User: A loop arginine, set between a glycine and a lysine, marks this site on bacterial fluoroacetyl-CoA thioesterase. How do mutations in a minibinder play out there?

Target: MLEKGLTCQSRTVVAADNTAAEMGSGDLPVFATPAMVALMENAAMRAVAAALPAGSTTVGAEMNVTHIKPSGAGAEITATAVLAEVEGRKLTFNVGARDAEGMIGEGVHIRYIVDREKFMSKVK

Starting binder: QNEPPYPGQEYPREEQIRILRRELDEHHATPEIVAELLRLAEEGKSFNDLWDWMMDALGIPQF

Structure prediction before any mutation:
């Protein structure tokens, strides 16, 4: 059942491949903001996946977040997404991310339910 | 048998229109797009069809 309150967590560890320096989003070896965003998106996607119609998925449309604390190599990052609103095929999530010391980012993420084949037929 | 069971198909038509109008407003739809959507709704198009038409008209999602 696609209902408010559906939630999931996704986790990663800060390593070379997800630092700002390596991803090119900055020049310091700290957890990259785009990596945090991707982890939040993953949590949101997974939070609703089992509740979707057969042949459907979700695609990300908006990410409005803050990233307020740096995390160094070896830090474990946990992103949480909670489904906050369902308006037709538009899904609104509250998203957050934490490391061992506390919150590192939070905000709002929008995804849309799409039919896989129909969506892909419109690409290119 | 016909359309995927997307959210909103079972809602009263007035609720369906309210949802569609909110989405149009949030994306700054032109008066022409709003009028055409309402015309299609009066023709009896399903909520899924109205949603599909609206998304194409608004260019969402286009990534």
């Amino acid at each position: 059942m696609l209902e408010k309150g559906l939630t999931c967590q996704s986790r990663t560890v800060v390593a070379a491949d997800n630092t700002a320096a390596e991803m090119g989003s900055g020049d310091l070896p700290v957890f990259a903001t785009p990596a945090m965003v991707a982890l939040m998106e993953n949590a949101a996607m997974r939070a609703v996946a089992a509740a979707l119609p057969a042949g459907s998925t979700t695609v990300g449309a908006e990410m409005n977040v803050t990233h307020i604390k740096p995390s160094g190599a070896g830090a474990e990052i946990t992103a949480t997404a909670v489904l906050a609103e369902v308006e037709g095929r538009k899904l609104t999530f509250n998203v957050g991310a934490r490391d061992a010391e506390g919150m590192i980012g939070e905000g709002v993420h929008i995804r849309y339910i799409v039919d896989r084949e129909k969506f892909m037929s419109k690409v290119k | 048998q016909n359309e995927p069971p997307y959210p909103g198909q079972e809602y009263p038509r007035e609720e369906q229109i309210r949802i569609l109008r909110r989405e149009l407003d949030e994306h700054h739809a032109t008066p022409e797009i709003v009028a055409e959507l309402l015309r299609l709704a009066e023709e009896g198009k399903s909520f899924n069809d109205l949603w599909d038409w609206m998304m194409d008209a608004l260019g969402i999602p286009q990534f």

Expert: All structures and outcomes here are computed, not measured. Each trial mutates the parent, the best binder so far, and is compared with it.

User: Take P7T+R22N+W51Q. Loop residue P7 rests on target V86, G88 and I113. In the helices, R22 pairs with target E85 and E87, and W51 covers target G88, R89, K90 and Y112.

Expert: This comes out behind in the prediction, with no reliable pose. Losing tryptophan's broad face may matter, but the mutations can't be separated.

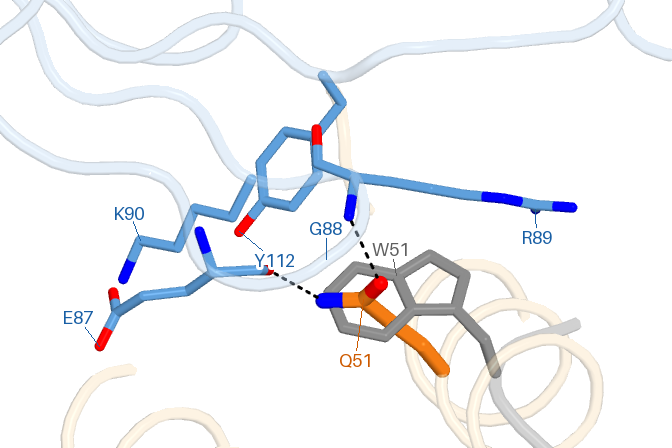
W51Q beside target G88, R89, K90 and Y112, with the old side chain gray, the new orange and target residues blue. Only one of the repeated predictions is pictured each time, with dashes for its possible hydrogen bonds; the text counts only contacts that most of the models share.

User: And P7M+E23Y? Helical E23 forms a salt bridge with target K90 and a hydrogen bond with target Y112.

Expert: The prediction is about level, so the parent stays. M7 meets target L2, G88 and I113, while Y23 lies against target E87, K90 and Y112. Packing may offset the lost charge pair.

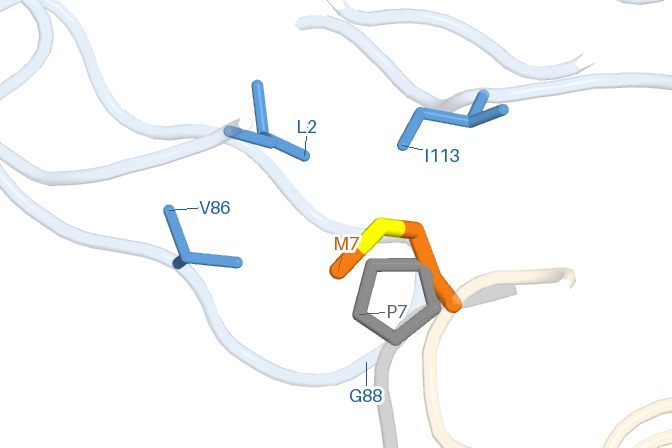
P7M with target L2, V86, G88 and I113.

User: What about P5E+P7M+E26D? Loop residue P5 touches target P53, and helical E26 pairs with target K90.

Expert: It falls behind, without a dependable predicted pose. P7M was tolerated alongside E23Y, so the new charge at 5 or the shorter acid at 26 may be responsible.

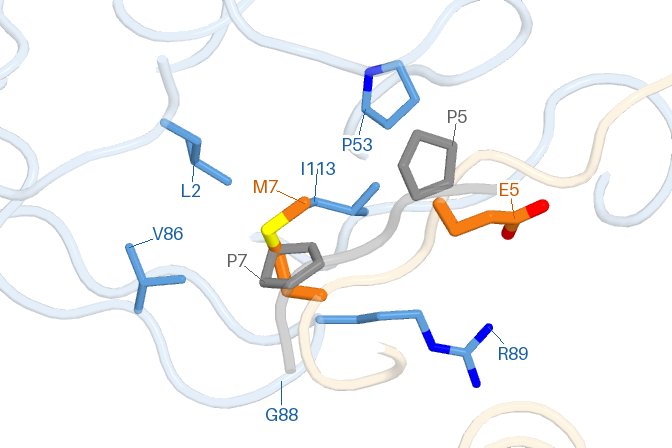
P7M and P5E near target P53, V86 and I113.

User: P7M+D52W+P61W? Helical D52 pairs with target R89 and K118, while P61, in the tail, grazes target F119.

Expert: The prediction puts it far behind, and no convincing pose emerges. Tryptophan cannot replace aspartate's charge, and the added bulk may crowd the interface.

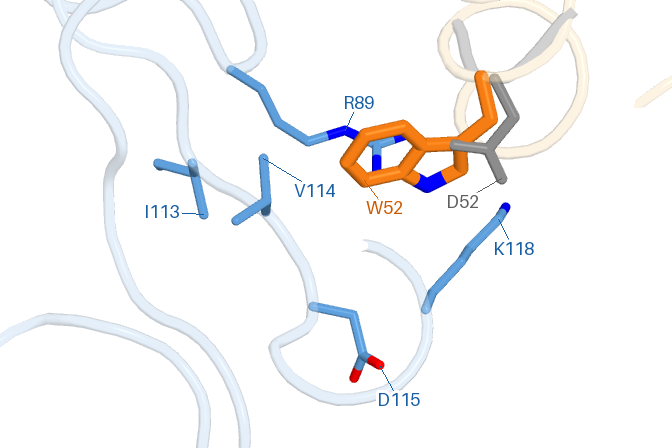
D52W, laid onto the earlier pose, near target R89 and K118.

User: How does R22K+P61L do, changing the arginine that pairs with target E85 and E87 and that same tail proline?

Expert: It comes out ahead in the prediction and becomes the parent. K22 keeps the bridge to target E85, and L61 settles on target V59 and Y112. Binder R18 also reaches target E87. Leucine plausibly fills a hydrophobic patch, though neither mutation is tested alone.

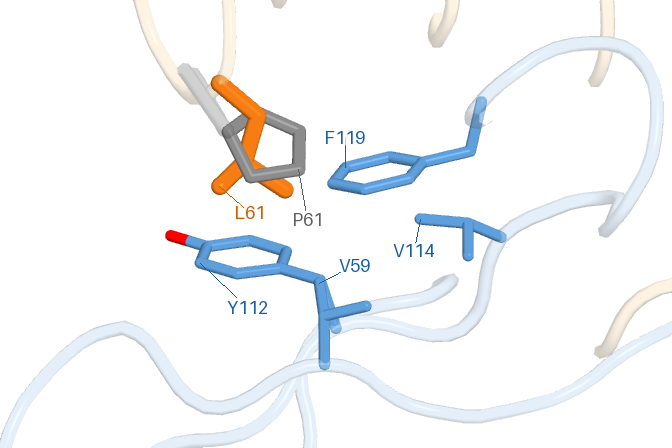
P61L with target V59, Y112, V114 and F119.

User: Now Y6L+R18E. Loop residue Y6 lies against target P53, R89 and I113 and hydrogen-bonds to target D115's backbone; helical R18 pairs with target E87.

Expert: Far behind, with no trustworthy predicted pose. Leucine lacks the ring and hydroxyl, and E18 may be repelled by target E87.

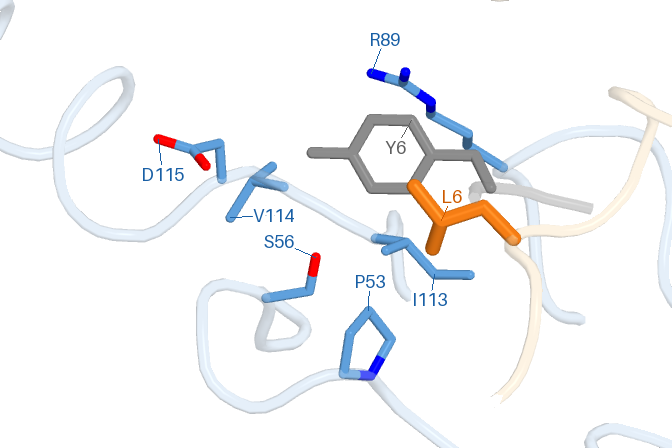
Y6L near target P53, R89, I113 and D115.

User: K22N+D52S+F63W? K22 bridges to target E85, D52 to target R89 and K118, and terminal F63 sits on target F119, K122 and V123.

Expert: This lands far behind in the prediction. N22 loses steady contact, S52 manages a hydrogen bond to target R89, and W63 only brushes target F119 and V123. Lost charge pairing and a poorer tail fit may both contribute.

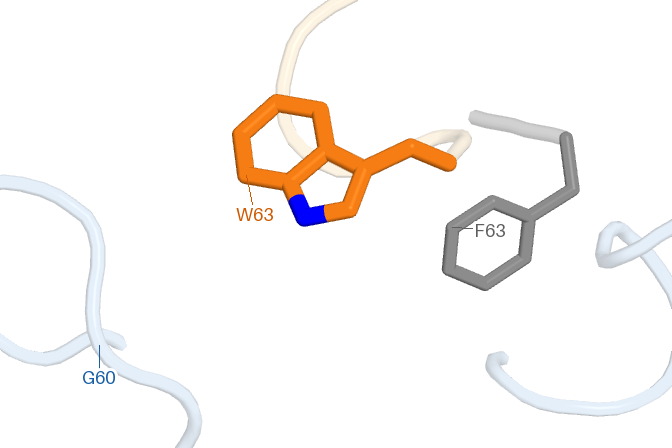
F63W, with the old binder laid onto the new pose, and target G60.

User: What of Y6Q+K22Y, replacing the ring on target P53, R89 and I113 and the lysine at target E85?

Expert: The variant trails far behind in the prediction. Q6 finds no lasting contact, and Y22 leans on target E87 without a salt bridge. Binder P5 and P7 lose contacts too, suggesting that tyrosine steadies their loop.

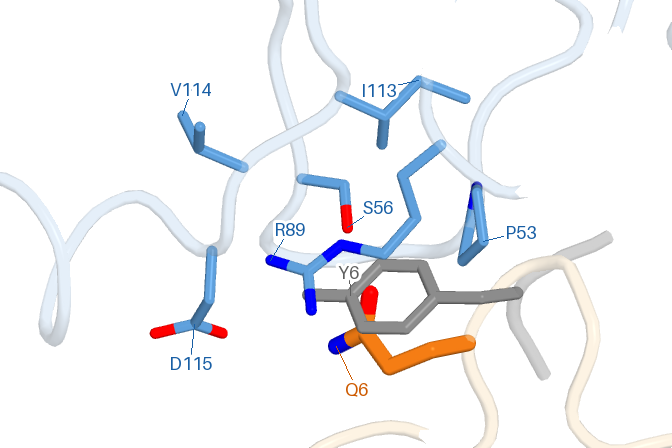
Y6Q near target P53, R89, I113 and D115.

User: D52A+F63L shrinks the acid at target R89 and K118 and the ring on target F119, K122 and V123. What happens?

Expert: It comes out behind in the prediction. A52 hardly reaches target R89, and L63 merely skims target K122. Alanine has no charge to offer, and leucine probably covers too little surface.

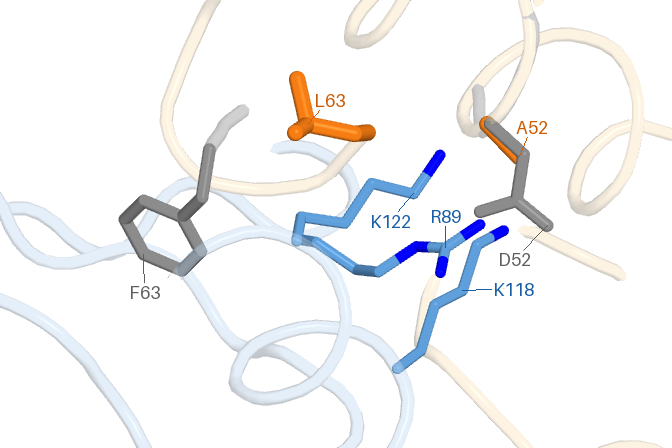
F63L and D52A, with the old binder laid onto the new pose, near target R89, K118 and K122.

User: E10D+E23I+Q62S? E23 engages target K90 and Y112. In the loops, E10 has no regular partner and Q62 grazes target K122.

Expert: The prediction places it ahead, making it the parent. I23 packs against target K90, while D10 and S62 make no steady contact. Isoleucine may suit lysine's hydrocarbon stem, with binder E26 still pairing with its charge, but the credit cannot be assigned.

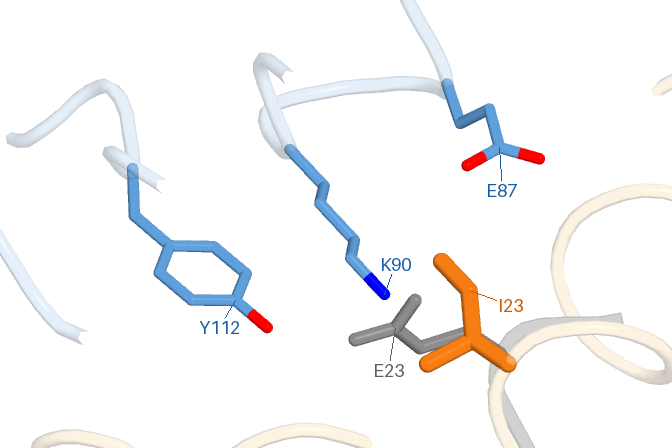
E23I with target E87, K90 and Y112.

User: Then I23V+D52V, changing the isoleucine on target K90 and the acid at target R89 and K118?

Expert: It drops far behind, lacking a credible predicted pose. Valine shortens the reach at 23 and removes the charge at 52; either could hurt.

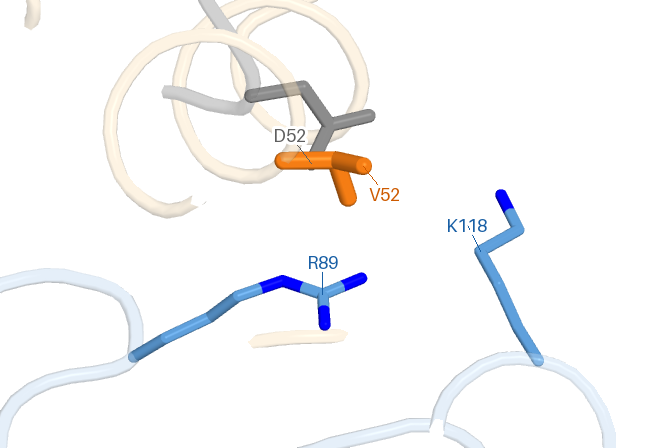
D52V near target R89 and K118.

User: Y6E+D52W+I60D? Y6 rests on target P53, R89 and I113, D52 keeps its salt bridges, and I60, in the tail, touches target Y112.

Expert: The prediction leaves this far behind, with its placement unresolved. Acids replace hydrophobic packing residues while a paired acid disappears, probably a mismatch on both fronts.

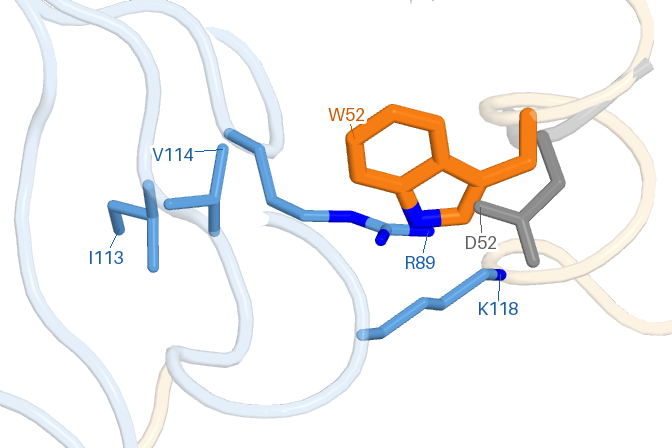
D52W, laid onto the earlier pose, near target R89, I113 and K118.

User: P7L+I23Q+N48E? P7 nestles among target L2, V86, G88 and I113, I23 meets target K90, and helical N48 has a backbone hydrogen bond with target R89.

Expert: It comes out far behind in the prediction. Q23 hydrogen-bonds to target K90 and E48 pairs with target K118, but L7 shifts to target P53 and I113, and binder Y6 loses its packing. The new polar contacts apparently cannot compensate for a displaced loop.

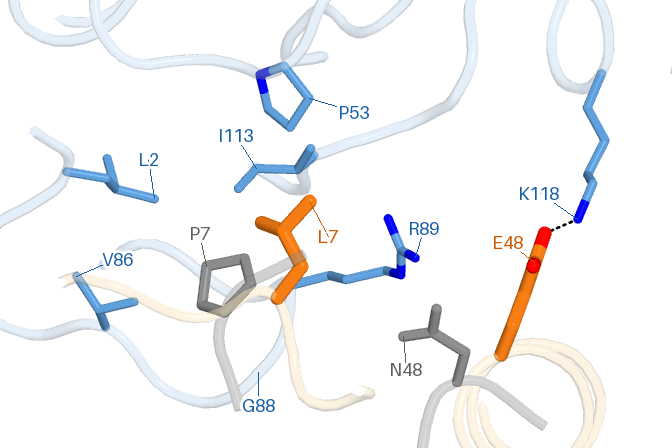
P7L and N48E near target P53, R89, I113 and K118.

User: How about Y6N+L61M? Y6 covers target P53, R89 and I113, and L61 covers target V59 and Y112.

Expert: The parent stays far ahead in the prediction. N6 moves to target G88 and R89, and M61 trades target Y112 for target A61. The binder's opening loop regroups around target R89, seemingly a poor substitute for aromatic packing.

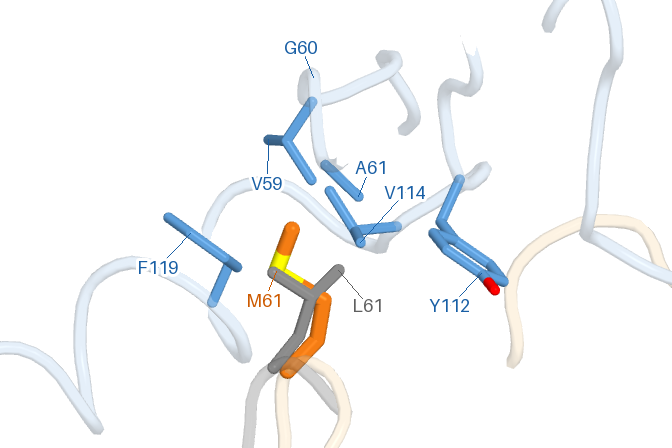
L61M with target V59, A61 and Y112.

User: P5N+L24M+D56E? P5 touches target P53; helical L24 and D56 have no steady target partners.

Expert: This one comes out ahead in the prediction and takes over as parent. N5 only brushes target P53, and M24 and E56 stay without regular contacts. The contacts don't explain the gain.

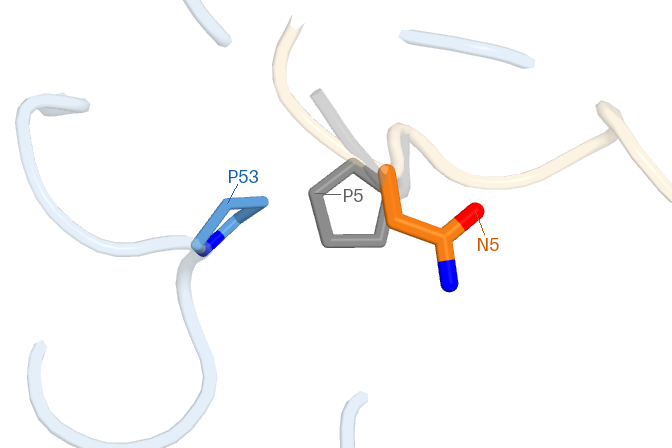
P5N beside target P53.

User: And Y6N+K22N+F47Y? Y6 sits on target P53, R89 and I113, K22 now pairs with target E87, and helical F47 rests on target G88.

Expert: It ends up far behind in the prediction. N6 retains only target R89, N22 scarcely reaches target E87, and Y47 just grazes target G88. Binder W51 also loses some packing, so the fit appears to loosen broadly.

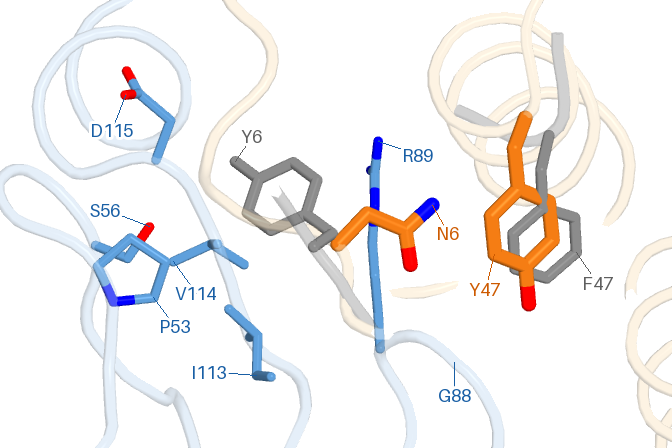
Y6N and F47Y near target P53, G88, R89 and I113.

User: Which design is best overall?

Expert: The one carrying R22K+P61L, E10D+E23I+Q62S and P5N+L24M+D56E. It comes out far ahead of the start in the prediction, with a confidently modelled interface.

Final binder: QNEPNYPGQDYPREEQIRILRKIMDEHHATPEIVAELLRLAEEGKSFNDLWDWMMEALGILSF

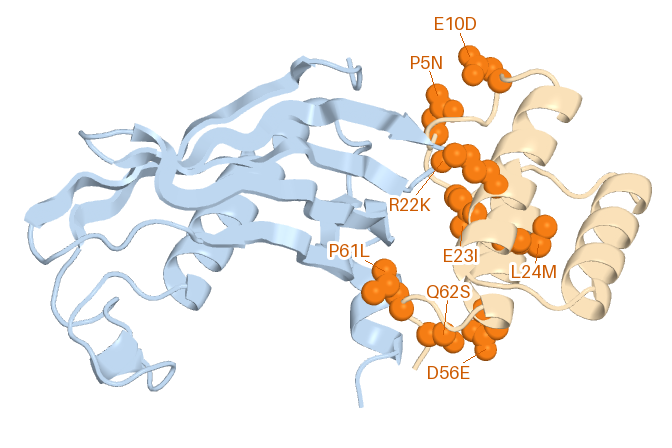
The final complex, with the target pale blue, the binder pale orange and side chains that differ from the start as orange spheres.

User: What does this target want from a binder?

Expert: The predictions favor hydrophobic cover around the target's E87 to K90 turn and neighboring strands. Binder Y6 and P7 lie on target I113 and its surroundings, F47 on target G88, and W51 across the turn to target Y112. Aliphatic I23 suits target K90, while M55, I60 and L61 gather on target Y112. F63 covers the target helix at F119, K122 and V123.

They also favor complementary charges: aspartate at binder 52 for target R89, glutamate at 26 for target K90, and a basic residue at 22 for target E85 or E87.

The changes to avoid are replacing Y6 with a nonaromatic residue, neutralizing 22 or 52, and resizing F63. Every such variant falls behind in the prediction, though always alongside other mutations, so each position's role remains an inference.